# Mutating a minibinder against a Flectobacillus DUF4494 protein

How does a small protein hold a surface that is part strand and part helix? An exposed strand offers backbone hydrogen bonds, while a neighbouring helix asks for side chains that fit its contours and suit its charges. That is the problem posed by this site on a DUF4494 family protein from Flectobacillus.

Target sequence: MATWFLGKISHPTLDEQNIQRINREVYLVDAVSFTDAEAQLIRKLQGDIPHLKVEGVSKIKLSEVFMEGNDGLFFKMRVLYISFNERTQKEVYTPHTMLINAENPGDAYVLLKQKLGALNDYKITDINQSPIVRILAYEDSEKLEKIA

Starting minibinder, 87 residues: QYIKLYDNDDYLILELYLEYYDEEAQKYFPIFLYLFYDKNDEDPTYSIKIDEDGLDKGGEEEAYDLFQFAFELINELAEELKKKKKQ

In silico complex, binder last:
């Protein structure tokens, strides 16, 4: 199972008036530790982002990550699975956090319903636009420079 | 059906309400959407909470239209806030 980290970075840019500004971005990183996540951020981004600084790394629990392309936004979805415990005769609600790539929250809702299907009872209770700009998956990093 | 905007020092909160009619139950079920925009976030993001029985009864098409409307509206309001901050 992937272990996901949020990597916050900063780097200088110049505005229209050639005044330095600090841009801040958030990446989702597939890594095995905080140290590994930091190393992957540097290794995968340093060539493209001059003067990159890693400002912080935090762990995030995600049950699923769904990507439908390379563009758009990321939405953090709260999903409650509903099941029945035969022994206690009570409904059981199991929360999951999932990330999905979509153009807007309505598309995120519809697309997630399609991905989850109708096999289990669930409710989508929250949709949060994430500041994540890109996902750095472990395998994708090793394949980024391959040309077929 | 209504739209309410709450505007305090920390948040814009958009409350949207509509009703879905379920022919089997022969009654209306509410759909509430609550959108939150954090004014203090360096990257403006939105939180949407869904509190509705109407979606469970088949109001998904109505909810999609409401999501699209709400998303466009909150983005316009957030852009107005960005203009004010740059002043």
């Amino acid at each position: 199972m992937a272990t996901w980290f949020l990597g916050k970075i900063s780097h200088p840019t110049l505005d229209e008036q050639n005044i330095q500004r600090i841009n801040r971005e958030v990446y989702l990183v597939d890594a095995v530790s905080f140290t590994d996540a930091e190393a992957q951020l540097i290794r995968k981004l340093q060539g493209d982002i001059p003067h990159l600084k890693v400002e912080g790394v935090s762990k995030i629990k995600l049950s699923e990550v769904f990507m439908e392309g390379n563009d758009g936004l990321f939405f953090k979805m709260r999903v409650l699975y509903i099941s029945f415990n035969e022994r206690t005769q009570k409904e059981v609600y199991t929360p999951h956090t999932m990330l999905i790539n979509a153009e807007n929250p309505g598309d995120a809702y519809v697309l997630l319903k399609q991905k989850l299907g109708a096999l289990n009872d669930y409710k989508i209770t929250d949709i949060n636009q994430s500041p994540i700009v890109r996902i750095l998956a472990y395998e994708d990093s090793e394949k980024l420079e391959k040309i077929a | 059906q209504y739209i309410k905007l709450y505007d305090n020092d920390d948040y814009l909160i958009l409350e949207l309400y509509l009703e879905y009619y379920d022919e089997e139950a022969q009654k209306y079920f509410p759909i509430f959407l609550y959108l939150f925009y954090d004014k203090n976030d360096e990257d403006p993001t939105y939180s949407i909470k869904i509190d509705e029985d109407g979606l469970d009864k088949g109001g998904e098409e109505e909810a999609y239209d409401l999501f699209q409307f709400a998303f466009e509206l909150i983005n316009e309001l957030a852009e107005e806030l960005k203009k004010k901050k740059k002043q």

Every structure here, and every gain, loss or tie, is computed rather than measured. Each round mutates the incumbent, the best binder so far, and is judged against it. At the outset, the binder's fourth strand pairs with the target strand from Thr125 to Gln129, and its first helix lies against the target helix from Pro105 to Lys113.

1. In the binder's fourth strand, Ile48 rests on target Pro105 and pairs its backbone with target Ile127, while Lys49 forms a salt bridge with target Asp126. Do I48R and K49Y make a better or a worse binder? A worse one, by prediction. No reliable pose emerges. Arginine brings charge to a nonpolar contact and tyrosine gives up an ion pair, so either could be responsible.

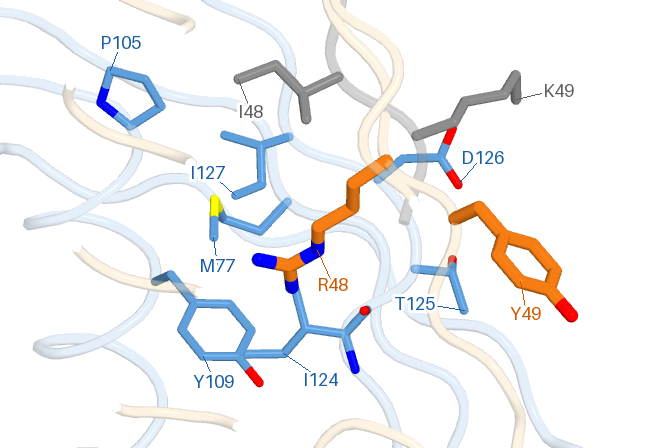
I48R and K49Y overlaid on the earlier pose near target Pro105, Asp126 and Ile127, with old side chains gray, new ones orange and target residues blue. Dashes in these pictures mark polar contacts in a single prediction; the text follows the consensus of the predictions, so the two can differ.

2. The binder's loop residue Leu55 leans on target Tyr109. Would skipping L55M mean missing a better binder? No, predicted binding declines. The complex cannot be placed with confidence. Both side chains are hydrophobic, so the difference may lie in leucine's branched, less flexible shape.

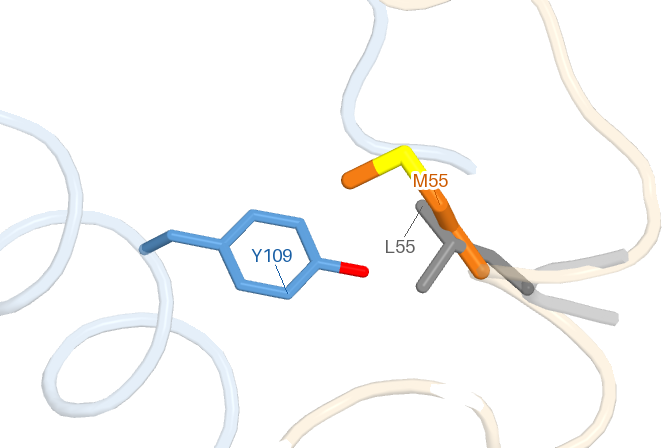
L55M beside target Tyr109.

3. Binder Tyr46 meets target Gln129 through backbone hydrogen bonding and packing, and binder Gln68, in the helix, touches and hydrogen-bonds to target Asn104. Does a variant with Y46E and Q68K gain or lose affinity? It is predicted to lose affinity. Its pose is uncertain. Losing the aromatic ring or charging the helix contact might each do harm.

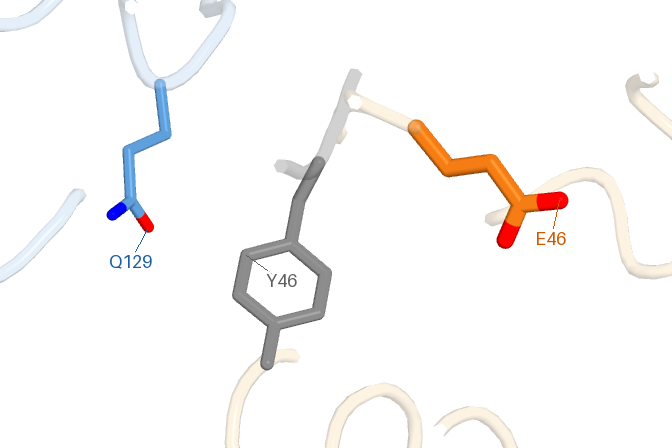
Y46E beside target Gln129.

4. Binder Thr45, in the strand, lies against target Gln129, and Asp56, in the loop, only grazes target Lys123. Are T45N and D56T a change for better or worse? For worse, in the model. No dependable arrangement is found. Asparagine generally suits strands less well than threonine, which may matter, but the mutations are not separated.

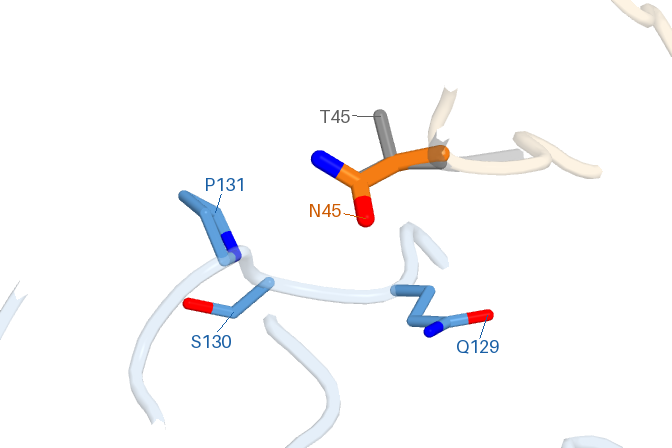
T45N near target Gln129, Ser130 and Pro131.

5. Binder Tyr46 still adjoins target Gln129, and Phe67, in the binder's helix, covers target Gly106, Tyr109 and Ile127. Would dropping Y46R with F67W sacrifice an improvement? No, binding is expected to weaken. The model settles on no trustworthy pose. Tryptophan may be too bulky for this space, though arginine's replacement of the ring at 46 could also be the cause.

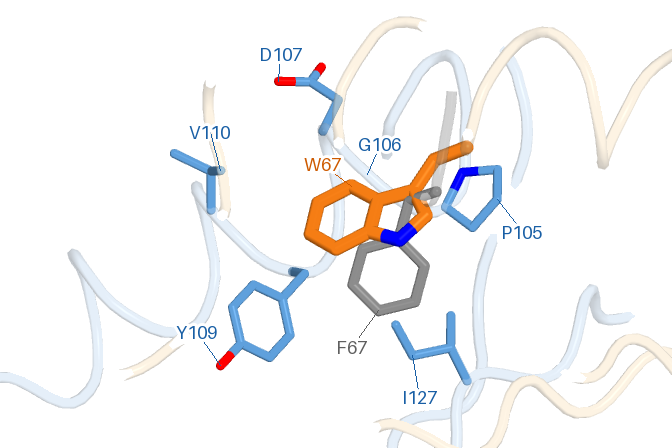
F67W near target Pro105, Gly106, Tyr109 and Ile127.

6. With binder Asp56 brushing target Lys123 and Phe67 over target Gly106, Tyr109 and Ile127, do D56S and F67I raise or lower affinity? They raise predicted affinity, and this variant becomes the incumbent. Ile67 keeps phenylalanine's partners and adds target Pro105, while Ser56 makes no lasting contact. Binder Glu52 now packs and hydrogen-bonds with target Tyr109 and forms a salt bridge with target Lys113, although binder Ile50 leaves target Ile127. A compact hydrophobe may seat the helix better, but the loop mutation could share the credit.

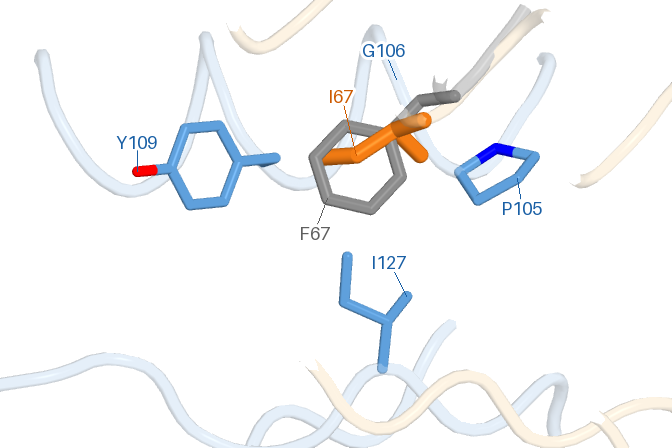
F67I among target Pro105, Gly106, Tyr109 and Ile127.

7. Binder Glu52 now engages target Tyr109 and Lys113, and Ile67 occupies the patch around target Gly106. Do E52Q and I67N yield a better or a worse binder? A far worse one, according to the prediction. There is no credible pose to inspect. Glutamine cannot form the salt bridge, and asparagine puts a polar amide on a largely nonpolar surface, so both are plausible causes.

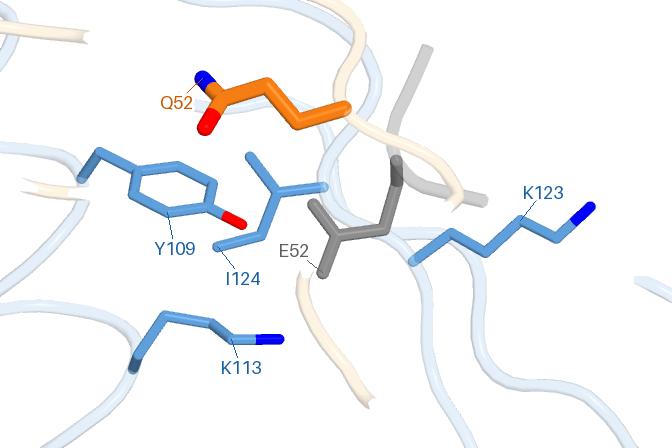
E52Q overlaid on the earlier pose near target Tyr109, Lys113, Lys123 and Ile124.

8. Binder Asp53, in the loop, touches and ion-pairs with target Lys123, while Tyr64, in the helix, spans target Gly106, Asp107 and Val110. Would omitting D53E with Y64T overlook a better binder? No, modelled binding falls. The pose becomes unreliable. Glutamate keeps the charge at a longer reach, whereas threonine cannot cover what a ring does, making Y64T the likelier, though unproven, cause.

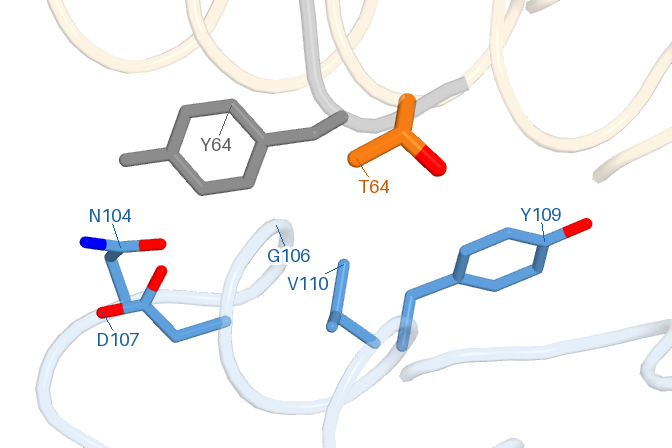
Y64T near target Gly106, Asp107 and Val110.

9. Binder Gln68 sits against target Asn104 and Gly106 and hydrogen-bonds to that glycine's backbone. Does Q68M gain or lose affinity? It gains predicted affinity and is carried forward. Met68 touches the same residues without the hydrogen bond. Binder Glu52 picks up target Ile124 as binder Ile50 releases it, and binder Lys49 comes near the like charge of target Arg78. Methionine probably covers the start of the target helix without the cost of stripping water from an amide.

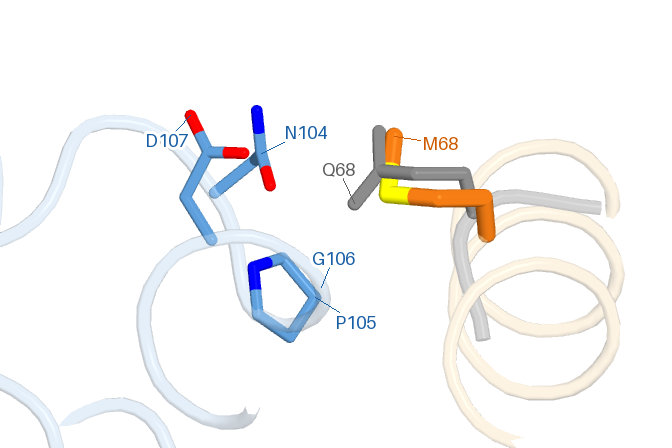
Q68M beside target Asn104, Pro105, Gly106 and Asp107.

10. Binder Ile67 contacts target Pro105, Gly106, Tyr109 and Ile127, and Met68 covers target Asn104 and Gly106. Do I67H and M68T leave the binder better or worse? Much worse, as computed. No convincing complex forms in the model. Both mutations make the helix face more polar, and threonine also shortens its reach, which together may undo the packing.

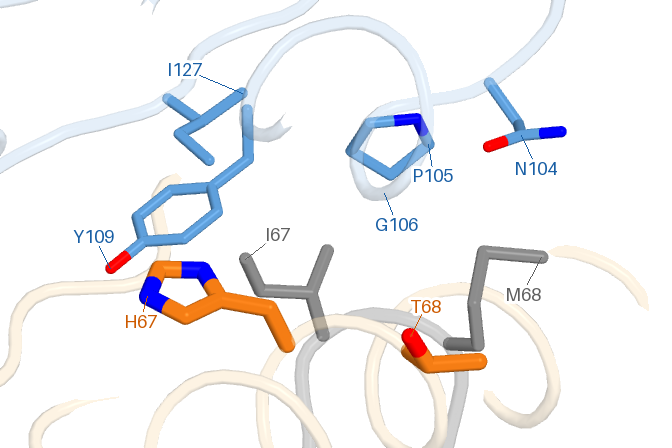
I67H and M68T near target Asn104, Pro105, Gly106, Tyr109 and Ile127.

11. In the incumbent, binder Leu55 no longer touches the target consistently. Would passing over L55S forfeit a better binder? No, predicted binding drops. Ser55 just skims target Tyr109, while binder Glu52 loses its salt bridge to target Lys113 and its packing with target Tyr109 and Lys123. Since methionine also fares worse here, leucine's particular shape may help position the loop.

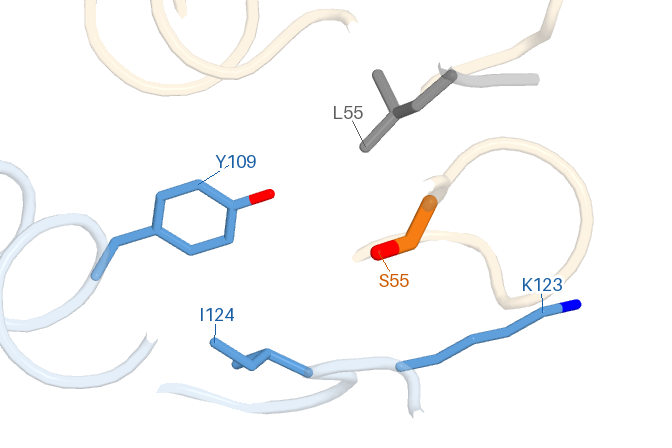
L55S near target Tyr109, Lys123 and Ile124, with the old binder overlaid on the new pose.

12. In the binder's strand, Pro44 grazes target Gln129, and Lys49 ion-pairs with target Asp126 while lying near target Arg78. Do P44A and K49N add or cost affinity? They cost a great deal of predicted affinity. Ala44 has no steady partner. Asn49 hydrogen-bonds to target Asp126 and the Thr125 backbone, and binder Tyr46 gains a hydrogen bond to target Gln129. However, binder Ile50 loses its backbone bond to target Thr125, and binder Glu52 leaves target Ile124. The new bonds apparently cannot replace the salt bridge and strand pairing, though P44A may contribute.

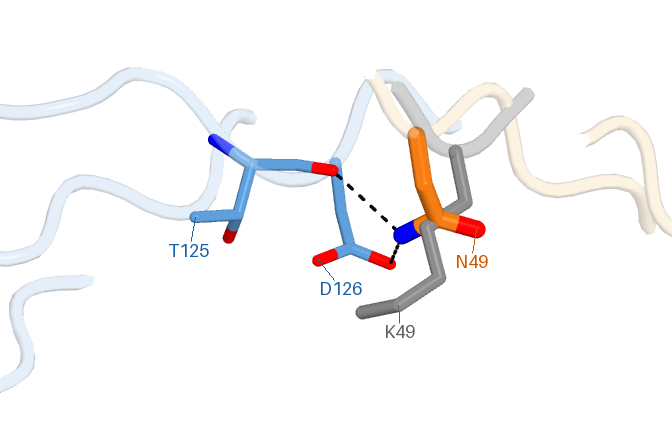
K49N beside target Thr125 and Asp126.

13. Binder Tyr46 now lies against target Phe75, Pro105 and Gln129, pairing backbones with the last, and Met68 covers target Asn104 and Gly106. Is the binder better or worse with Y46E and M68S? It is predicted to be far worse. Its placement is doubtful. Both mutations remove nonpolar surface near the start of the target helix, a likely but shared explanation.

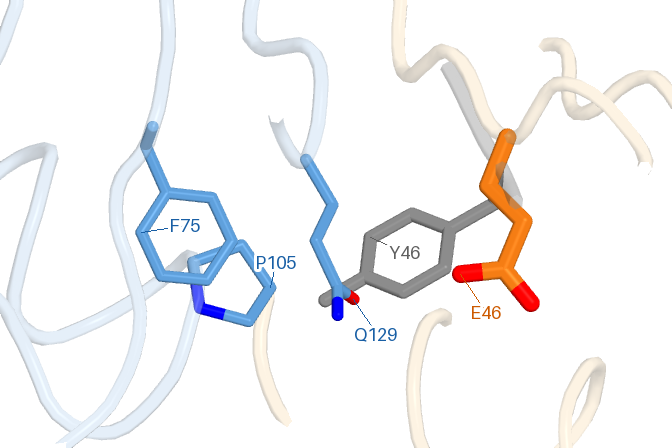
Y46E near target Phe75, Pro105 and Gln129.

14. On the binder's helix, Met68 touches target Asn104 and Gly106, and Phe71 touches target Asn104 and Pro105. Would discarding M68N with F71L lose a better binder? No, computed binding weakens. Asn68 hydrogen-bonds to target Asn104 and the Gly106 backbone, while Leu71 retains only target Pro105. Elsewhere, binder Tyr46 hydrogen-bonds to target Gln129, binder Ile50 meets target Thr125, and binder Glu60 ion-pairs with target Lys113. As in round 9, coverage seems to count for more here than added polar bonds.

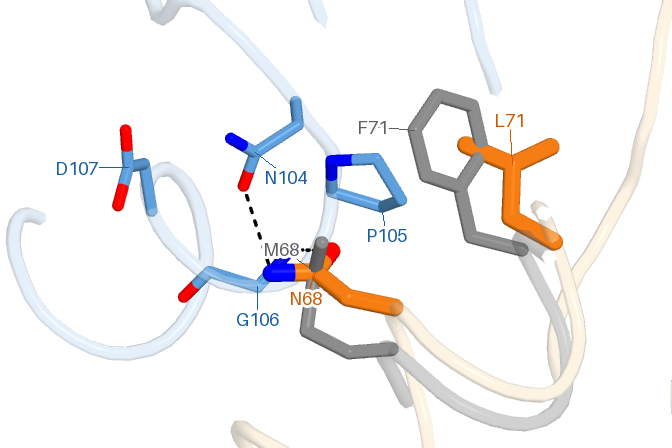
M68N and F71L near target Asn104, Pro105 and Gly106.

15. Binder Ile48 rests on target Pro105 and pairs with target Ile127. Binder Glu52 contacts target Tyr109, Lys123 and Ile124, hydrogen-bonding to the tyrosine and the Ile124 backbone, and ion-pairs with target Lys113. Do I48V and E52G strengthen or weaken binding? They greatly weaken predicted binding. No secure pose remains. Glycine removes the side chain behind that network and valine trims a nonpolar contact, so either might suffice.

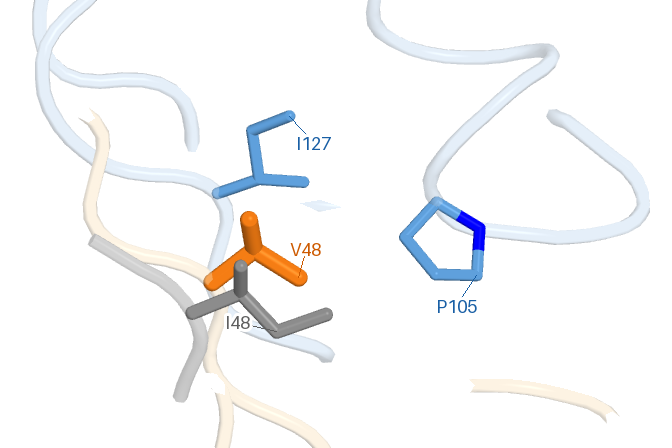
I48V beside target Pro105 and Ile127.

16. Binder Ile67 fits against target Pro105, Gly106, Tyr109 and Ile127, with binder Phe71 over target Asn104 and Pro105. Do I67Y and F71M give a better or a worse binder? A far worse one, in the model. The complex has no well-defined arrangement. Tyrosine may crowd a spot that suits isoleucine, and methionine lacks the flat ring that covers the proline.

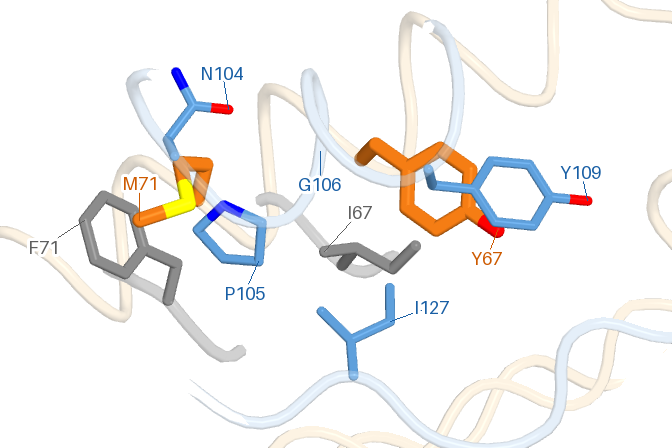
I67Y and F71M near target Asn104, Pro105, Gly106, Tyr109 and Ile127.

17. Binder Pro44 only brushes target Gln129, and the binder's loop residue Lys57 has no steady target partner. Would leaving out P44I with K57E mean missing a better binder? Yes, the pair is predicted to bind better and becomes the incumbent. Ile44 still just brushes target Gln129, and Glu57 makes no regular contact, so the contacts do not explain the gain. Isoleucine's liking for strands, or a more negative loop facing a lysine-bearing site, might help.

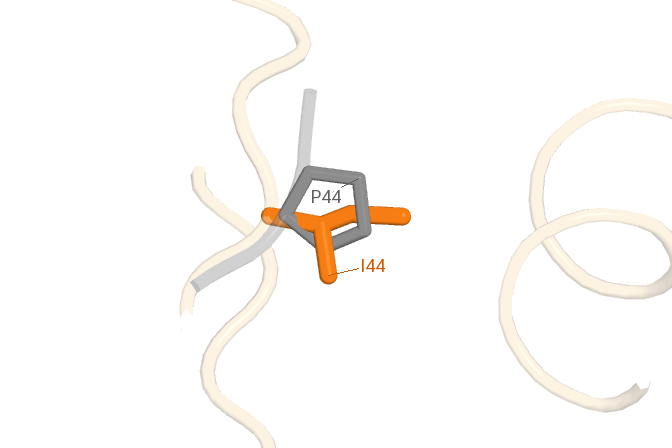
P44I, with no target residue close enough to be drawn.

18. Binder Ile48 still lies on target Pro105 and pairs its backbone with target Ile127. Does I48V alone gain or lose affinity? It loses much of its predicted affinity. Val48 keeps the backbone bond but no longer reaches the proline. Binder Tyr46 loses target Phe75 and Pro105, and binder Lys49 stops packing against target Asp126. New contacts from binder Met68 to target Pro105 and binder Phe71 to target Ile127 do not compensate. Isoleucine's extra carbon seems to fill a space on which the surrounding fit depends.

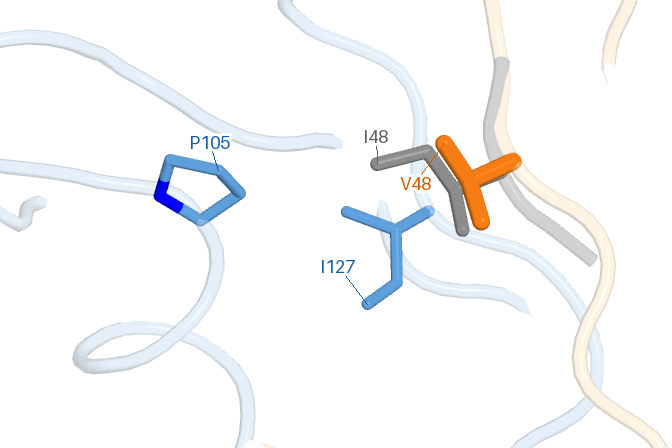
I48V next to target Pro105 and Ile127.

19. Tyr6, in the binder's first strand, has no consistent contact with the target. Does Y6R make a better or a worse binder? Neither; predicted binding stays comparable, and the incumbent stands. Arg6 also makes no steady contact, which probably explains the indifference.

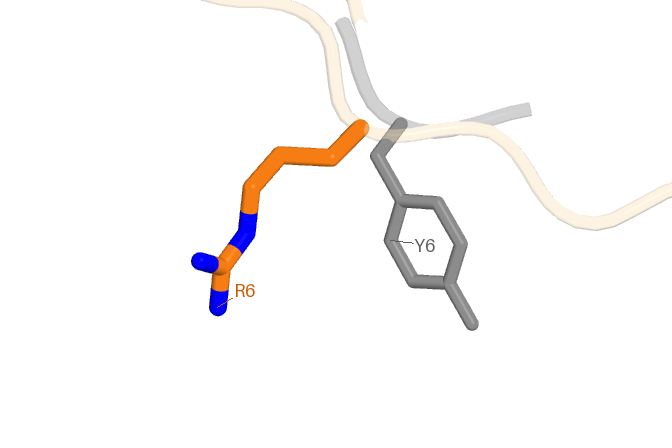
Y6R, with no target residue near enough to be shown.

The best design overall comes from round 17 and carries P44I, D56S, K57E, F67I and Q68M. Its modelled interface is confident, and it is predicted to bind far better than the starting design.

Final sequence: QYIKLYDNDDYLILELYLEYYDEEAQKYFPIFLYLFYDKNDEDITYSIKIDEDGLSEGGEEEAYDLIMFAFELINELAEELKKKKKQ

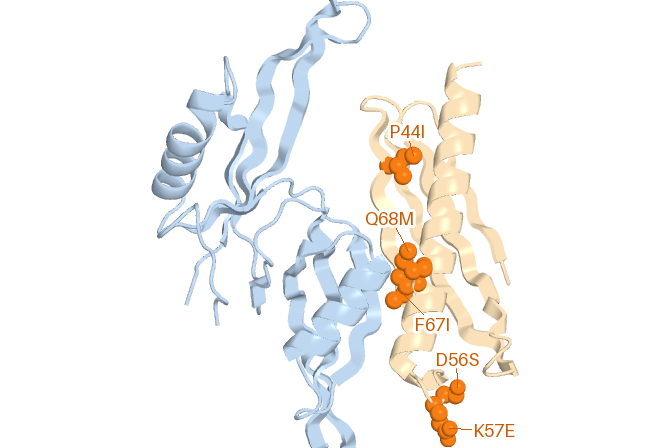
The whole final complex, with the target pale blue, the binder pale orange and side chains that differ from the start as orange spheres.

What does this target want from a binder? The predictions favor a strand whose positions 46, 48 and 50 pair backbones with target Gln129, Ile127 and Thr125. Along it, they favor an aromatic residue at 46 against target Phe75 and Pro105, isoleucine at 48 to reach that proline, and a positive side chain at 49 for target Asp126.

On the binder's helix, they favor a largely nonpolar face over target Asn104 to Val110: tyrosine at 64, compact isoleucine at 67, long methionine at 68 and phenylalanine at 71. In the loop, they favor glutamate at 52 for target Tyr109 and Lys113, aspartate at 53 for target Lys123, and leucine at 55, apparently as a support.

The predictions count against shortening Ile48, replacing Leu55 with methionine or serine, putting larger rings or polar groups at 67, and trading packing or salt bridges for extra hydrogen bonds. Only the preferences at 48, 55 and 68 rest on single mutations; the others are inferred from paired changes and modelled contacts.